Scientist: The site on this terminase from Deinococci is a largely helical surface where leucines lie among glutamates and arginines. How does a nanobody cover the greasy part while accommodating the charges around it?

The target sequence is: MKELITTEQLQQGLKHYRRIARQDMLRAAETPHPDAFLKHAESRREVYALLGEHAEANDTQAVITRALELYRNLPFVTGTPEHEHPDIKGQENALENFFLLVGLDPKTRREARSKRVKLGDTP

The starting nanobody is: EVQLQASGGGLVQAGGSLRLSCAASGRSLLLRNVAWFRQAPGKEREFVTAIKAIDGSTSYTDSVKGRFTISRDNAKNTVYLEMNSLKPEDTAVYYCATGSPRNSDRVYYESGYDYWGQGTQVTVSS

Predicted complex (target, then binder):
């Protein structure tokens, strides 16, 4: 079984991702689609903050379990963030970045992704 | 910006059931605390139930435990309240609300929520 990063390493990675998202929020007005760019970055920051707070009271595996629950329950949307649900796309991007940070097995990520229901559909 | 639309209220006999819906637009509820509050005539609005964003756990006020169930359908961005074994004391306007996950320590209080629905009337007759 692959050894998990420590909660300290996880918190440092989440802090790095939050800083990038905040920098993106500050520069959004300089992008072609400022409102969508801002919402995407804000949504990424919120995911990282939630996972970081969860990590304060839980070990790495528990944080991974929670992130997978969020990912499975995240509806999927089509199109680009500037036209289609930048908040959901930002949440997706942040969760997938978190999975890379913790070295999640790609099979586990693909299985979780396959469970997602299209926005507006009934399960 | 989140807009919440509550519906599903009505008149039922004691012992009956109702399901309330709260549809959200403008923002995904996935990472937010979501709750139901209620206000009977002449009373302050009171907490009924919530789902915490931080861990997905649910809380219920004691008087509804075992009878009410909060849930959500993330694909429809909608929160539900399933109400069973209704009593005349459950008569109230029911409000849905959503709040920042940072307010998870305040889910029992109105101050934990920044967006509110318009409410839906539930009337339980004897």
């Amino acid at each position: 079984m692959k050894e998990l990063i420590t909660t300290e390493q996880l918190q440092q990675g989440l802090k790095h991702y939050r800083r990038i998202a905040r920098q993106d929020m500050l520069r959004a007005a300089e992008t072609p689609h400022p409102d969508a760019f801002l919402k995407h970055a804000e949504s990424r920051r919120e995911v990282y903050a939630l996972l970081g707070e969860h990590a304060e009271a839980n070990d790495t595996q528990a944080v991974i379990t929670r992130a997978l629950e969020l990912y499975r329950n995240l509806p999927f949307v089509t199109g680009t963030p500037e036209h289609e649900h930048p908040d959901i796309k930002g949440q997706e991007n942040a969760l997938e970045n978190f999975f890379l940070l913790v070295g999640l097995d790609p099979k586990t990520r693909r299985e979780a992704r396959s469970k997602r229901v299209k926005l507006g559909d009934t399960p | 910006e989140v807009q919440l639309q509550a519906s599903g209220g009505g008149l039922v006999q004691a012992g009956g059931s109702l399901r309330l819906s709260c549809a959200a637009s403008g923002r995904s509820l996935l990472l937010r605390n979501v709750a139901w509050f209620r206000q009977a005539p002449g009373k302050e609005r009171e907490f009924v139930t919530a789902i915490k964003a931080i861990d997905g756990s649910t809380s219920y006020t004691d008087s509804v435990k075992g009878r009410f169930t909060i849930s959500r359908d993330n694909a429809k961005n909608t929160v539900y309240l399933e109400m069973n074994s209704l009593k005349p004391e459950d008569t109230a306007v029911y409000y849905c609300a959503t709040g920042s996950p940072r307010n998870s320590d305040r889910v029992y209080y109105e101050s934990g929520y920044d967006y509110w629905g318009q409410g839906t009337q539930v009337t339980v007759s004897s």

Colleague: Initially, binder L30 and L31 in CDR1 cover the patch around target L70, CDR2 meets target H54 and R66, and binder R27 pairs with target E46. Numbering runs sequentially along each chain, with no antibody scheme. All structures and outcomes here are computed, not measured.

Scientist: Binder A53 hydrogen-bonds through its backbone to target R66. Does A53S disrupt association with the target?

Colleague: No, predicted association is about the same. Serine keeps that bond, which presumably needs no particular side chain. Alanine stays.

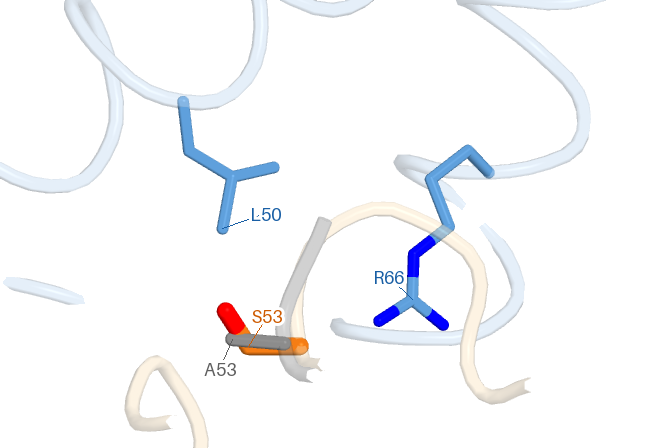
A53S beside target L50 and R66, with the old side chain gray, the new one orange and target residues blue. Throughout, dashed lines are the polar contacts of just the one model drawn; the text counts only contacts that most of the models share.

Scientist: Binder L31 rests against target E46, V47, L50, L70 and Q91, while Y108 in CDR3 has no steady contact. Do L31I and Y108G improve binding, or are they a liability?

Colleague: They improve predicted binding, and both carry forward. I31 keeps those contacts except Q91, and G108 has no stable partner. Target Q91 now meets binder S28 and L30, and binder R27 gains a salt bridge to target E42. Isoleucine's shape may let CDR1 settle differently, but neither mutation can take sole credit.

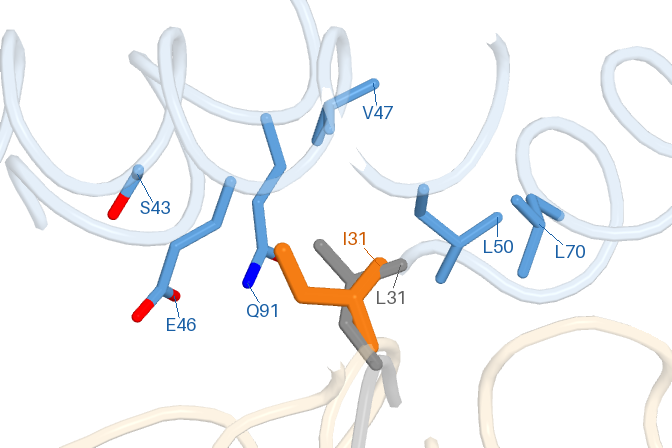
L31I among target S43, E46, V47, L50, L70 and Q91.

Scientist: Binder G56 in CDR2 only grazes target R66. Does G56D weaken binding?

Colleague: Yes, it is predicted to, so glycine stays. The aspartate forms a salt bridge with R66, but fitting a side chain into this turn may cost more than the pairing returns.

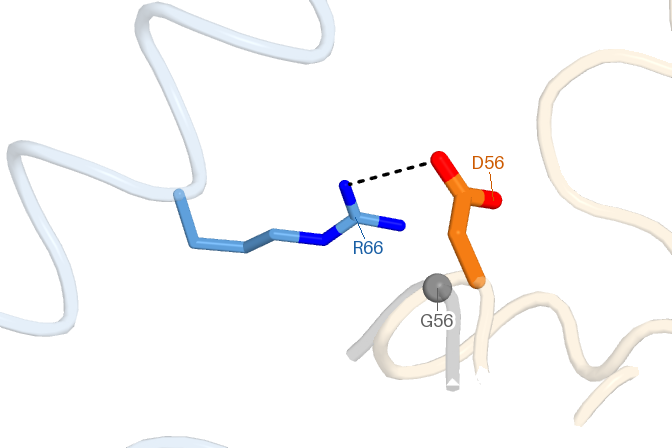
G56D beside target R66.

Scientist: Binder I54 lies against target E53 and H54, with its backbone bonded to H54 and R66. Gain, loss or no change from I54L plus G56S at that same glycine?

Colleague: A large predicted loss. S56 hydrogen-bonds to target R66, and L54 keeps the packing but loses the backbone bond to target H54. Either mutation could be distorting the loop.

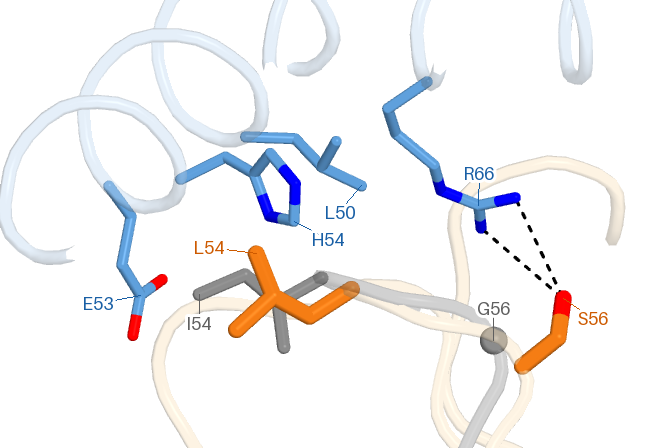
I54L and G56S with target L50, E53, H54 and R66.

Scientist: Binder S28 in CDR1 hydrogen-bonds to target Q91 and, through its backbone, to D87. Suppose S28E is introduced. What happens to binding?

Colleague: Predicted binding falls sharply, and the mutant has no reliable placement on the target. A long, charged side chain may fit poorly here, and target D87 could also repel it.

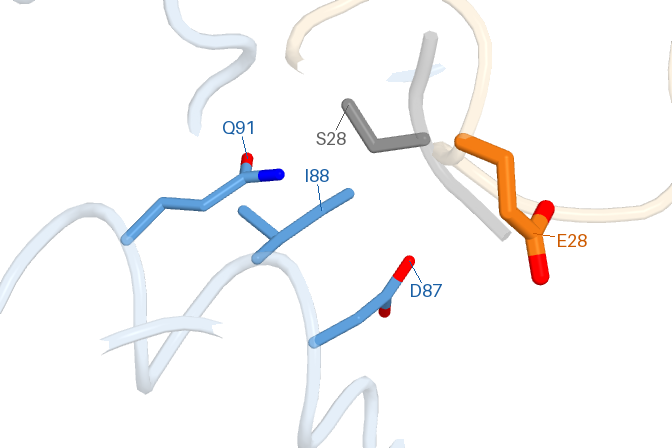
S28E laid onto the earlier design's pose, near target D87, I88 and Q91.

Scientist: Binder I54 leans on target E53 and H54, while its neighbor D55 just brushes target H54 and R66. Do I54Q and D55N disrupt association?

Colleague: Yes, severely in the prediction, which leaves the bound arrangement uncertain. Losing a hydrophobic side chain, a negative charge or both could be responsible.

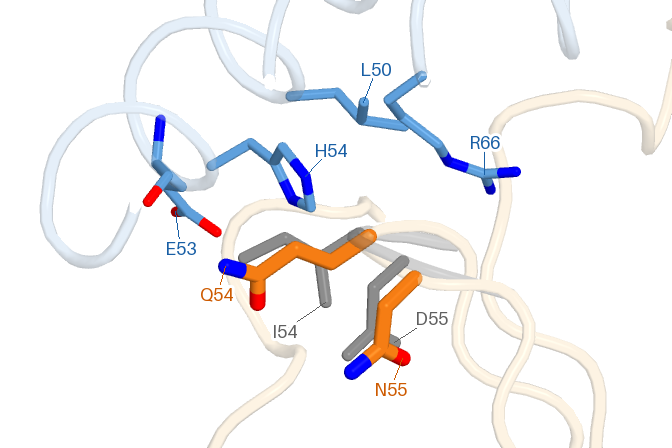
I54Q and D55N with target L50, E53, H54 and R66.

Scientist: Binder I31 contacts target E46, V47, L50 and L70, and binder G56 skims target R66. Do I31L and G56I improve binding, or are they a liability?

Colleague: They are a major predicted liability, with no dependable docking. The starting design accommodates L31, so I suspect the bulk at position 56, though this pair doesn't isolate it.

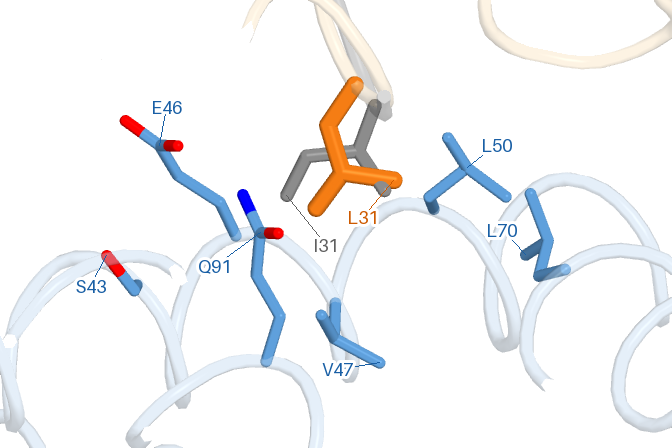
I31L among target S43, E46, V47, L50, L70 and Q91.

Scientist: Binder S28 bonds to target D87 and Q91, and binder L30 sits on target L70, N73, L74 and Q91. Do S28K and L30M weaken binding?

Colleague: Yes, modelled binding is far weaker, and no clear pose emerges. With both lysine and glutamate faring badly at 28, length may matter more than the sign of the charge, although methionine could contribute.

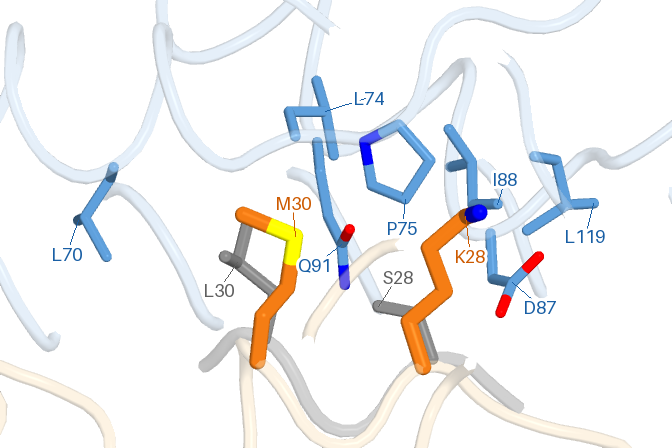
L30M and S28K laid onto the earlier design's pose, near target L70, L74, D87, I88 and Q91.

Scientist: Back to binder A53 and its backbone bond to target R66. Gain, loss or no change from A53N?

Colleague: A predicted gain, making this the best design so far. Asparagine keeps the bond and reaches target L50. Binder S104 gains a hydrogen bond to target E53, while binder L30 loses touch with target Q91. The extra reach, which alanine and serine lack, may explain the benefit.

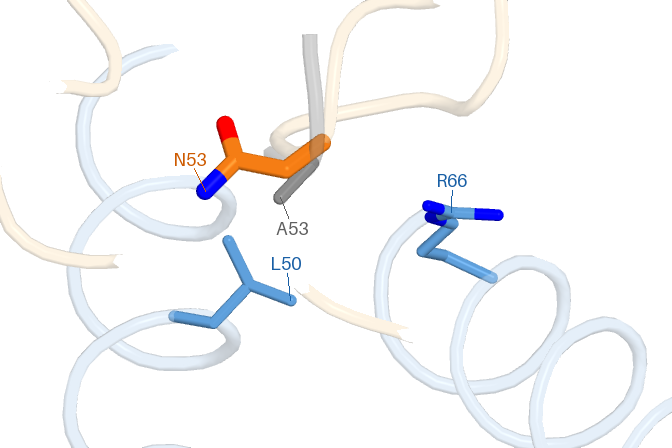
A53N beside target L50 and R66.

Scientist: Binder R27 now pairs with target E42 and lies against D87, while binder D55 lightly touches target H54, R66 and E69. What happens to binding with R27N and D55G?

Colleague: It is expected to drop steeply, and the mutant cannot be placed with confidence. Each mutation removes a charge near an opposite one on the target, so either could be at fault.

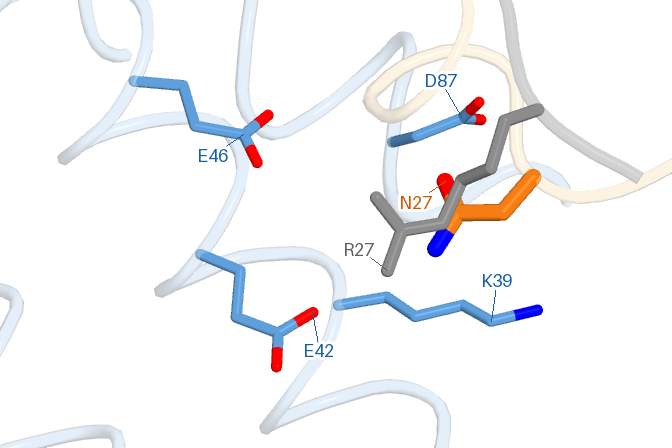
R27N laid onto the earlier design's pose, near target K39, E42, E46 and D87.

Scientist: Take binder R27 again, with its bridge to target E42, and S104 in CDR3, bonded to target E53. Do R27T and S104R disrupt association?

Colleague: Yes, predicted association suffers greatly. T27 loses the bridge and scarcely reaches target D87, while R104 forms salt bridges with target E53 and E56. Perhaps these cannot replace the CDR1 pairing, though R104 might carry its own cost.

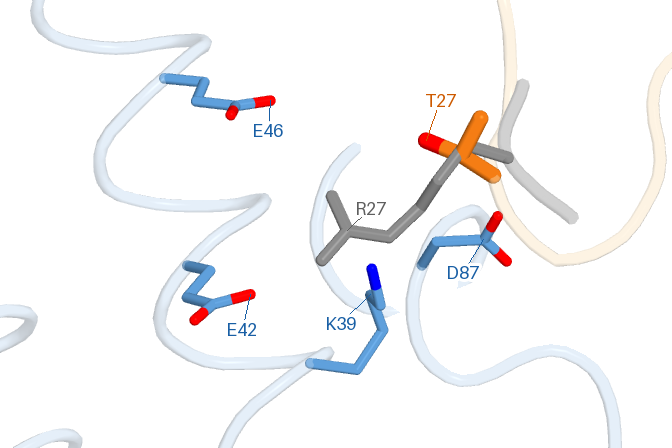
R27T with target K39, E42, E46 and D87.

Scientist: Binder D55 makes only glancing contact with target H54, R66 and E69. Does D55N alone improve binding, or is it a liability?

Colleague: It is a serious predicted liability. N55 just brushes target R66. Binder I54 loses its backbone bond to target H54, and binder S104 its bond to target E53, although binder R32 gains a bridge to target E46. The slight direct contacts don't explain so large an effect. Aspartate may support the loop's shape or attract target R66 from a distance.

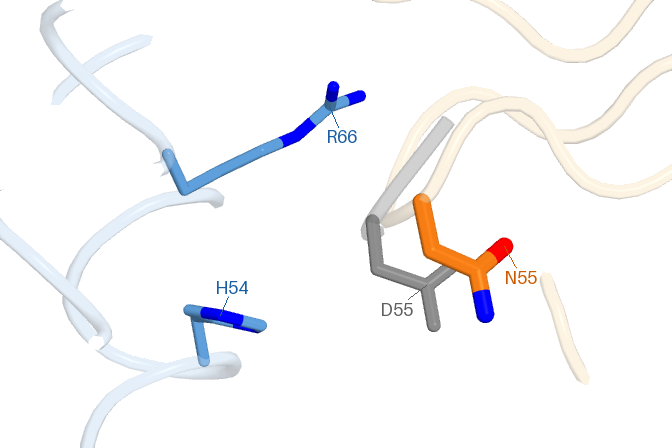
D55N beside target H54 and R66.

Scientist: Binder I31 nestles among target E46, V47, L50 and L70, and binder G56 borders target R66. Do I31F and G56D weaken binding?

Colleague: Yes, the computed loss is large, with no trustworthy pose. G56D alone does less harm in an earlier design, which suggests that phenylalanine adds to the damage.

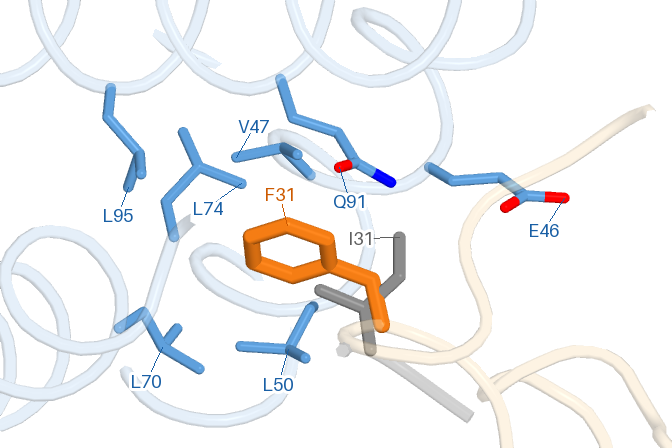
I31F among target E46, V47, L50, L70, L74, Q91 and L95.

Scientist: Binder L30 covers target L70, N73 and L74, and binder S104 bonds to target E53. Gain, loss or no change from L30T with S104E?

Colleague: A heavy predicted loss. T30 retains only target L74, and E104 hardly meets target E53. New links from binder R32 to target E46 and from binder N74 to the backbone of target N73 don't compensate. Reduced hydrophobic cover and repulsion between glutamates are both plausible causes.

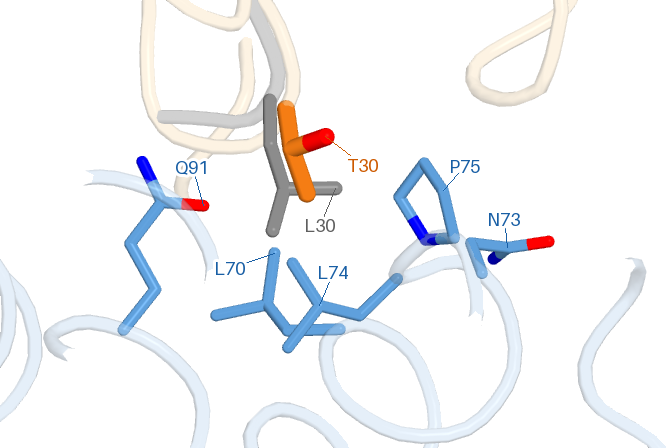
L30T with target L70, N73, L74, P75 and Q91.

Scientist: Binder S28 holds target D87 through a backbone bond, and binder L30 spans target L70, N73 and L74. If S28R and L30I go in, what happens to binding?

Colleague: Predicted binding decreases drastically, and the complex is poorly defined. Arginine is another long, charged residue at 28, but isoleucine's branching could also spoil the fit at 30.

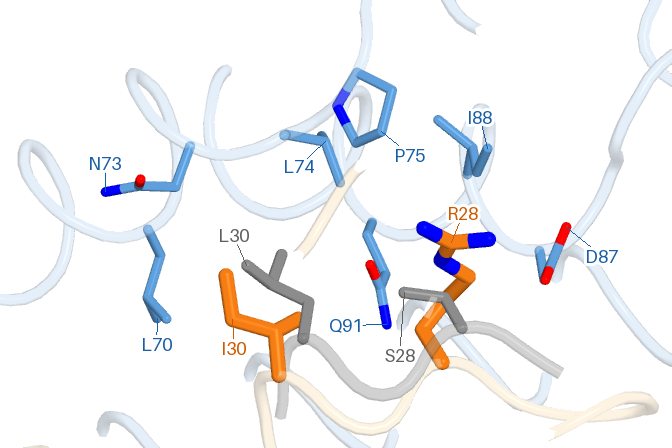
L30I and S28R near target L70, N73, L74, D87, I88 and Q91.

Scientist: Consider just binder I31, against target E46, V47, L50 and L70. Does I31F alone disrupt association?

Colleague: Yes, it is predicted to disrupt it badly, leaving no convincing pose. Hydrophobicity is apparently not enough: the ring is probably too bulky for a space that accepts leucine or isoleucine.

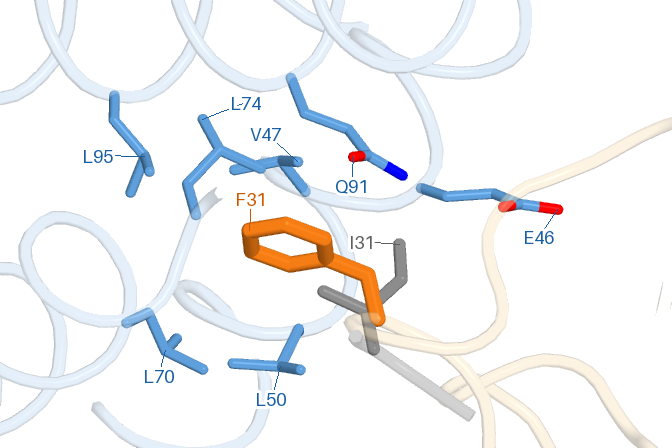
I31F surrounded by target E46, V47, L50, L70, L74, Q91 and L95.

Scientist: Binder S28 has its backbone bond to target D87, and binder S104 its hydrogen bond to target E53. Do S28V and S104T improve binding, or are they a liability?

Colleague: They improve predicted binding, and both are kept. The bonds survive, while V28 adds packing against target I88 and T104 against target E53. Binder R27 also picks up target K39, and binder I31 target Q91. Small branched side chains seem to fill spare room, though their separate contributions are unknown.

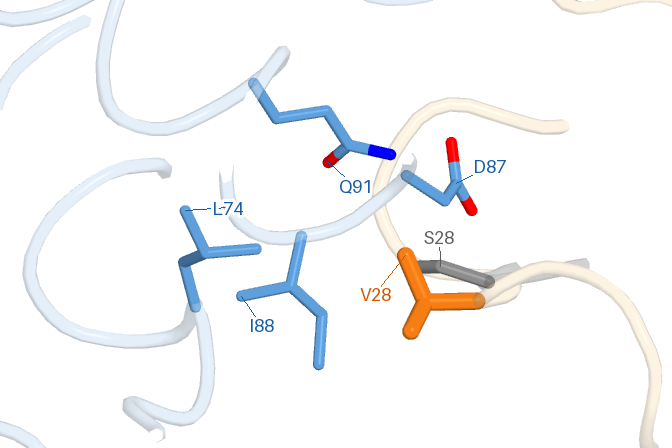
S28V with target L74, D87, I88 and Q91.

Scientist: Which design comes out best overall?

Colleague: The one carrying S28V, L31I, A53N, S104T and Y108G. Its predicted binding is far better than the starting design's, and its interface is modelled with confidence.

Its sequence is: EVQLQASGGGLVQAGGSLRLSCAASGRVLLIRNVAWFRQAPGKEREFVTAIKNIDGSTSYTDSVKGRFTISRDNAKNTVYLEMNSLKPEDTAVYYCATGSPRNTDRVGYESGYDYWGQGTQVTVSS

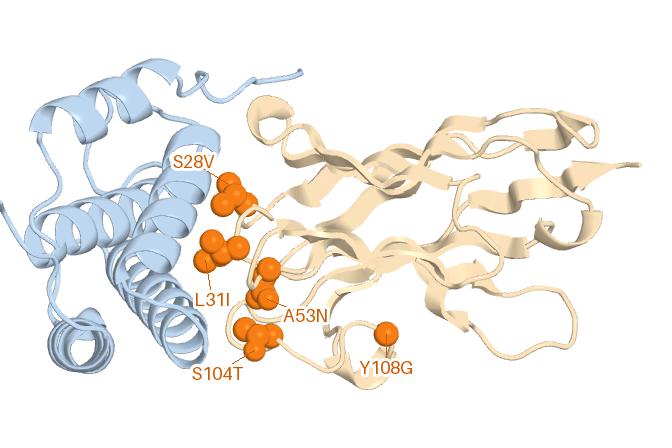
The final complex, with the target pale blue, the binder pale orange and side chains that differ from the start as orange spheres.

Scientist: So what does this target want from a binder?

Colleague: The predictions favor a closely fitting aliphatic CDR1, with V28 against target I88, L30 over target L70 and L74, and I31 against target L50. Beside them, binder R27 supplies a positive charge for target E42 and E46.

In CDR2 they favor N53 and hydrophobic I54, whose backbones engage target R66, followed by acidic D55 and glycine at 56. In CDR3, a small hydroxyl residue at 104 suits target E53. The framework also makes contact, with binder N74 on target N73 and binder A75 on target V117 and G120, though no mutant tests these.

The predictions argue against long, charged residues at binder position 28, an aromatic ring at 31, neutralizing 55 and adding a side chain at 56. Replacing binder R27, L30 or I54 also looks risky, although that evidence comes only from paired mutations. Overall, they favor small additions of packing that preserve the backbone hydrogen bonds, and a new salt bridge is no guarantee of a gain.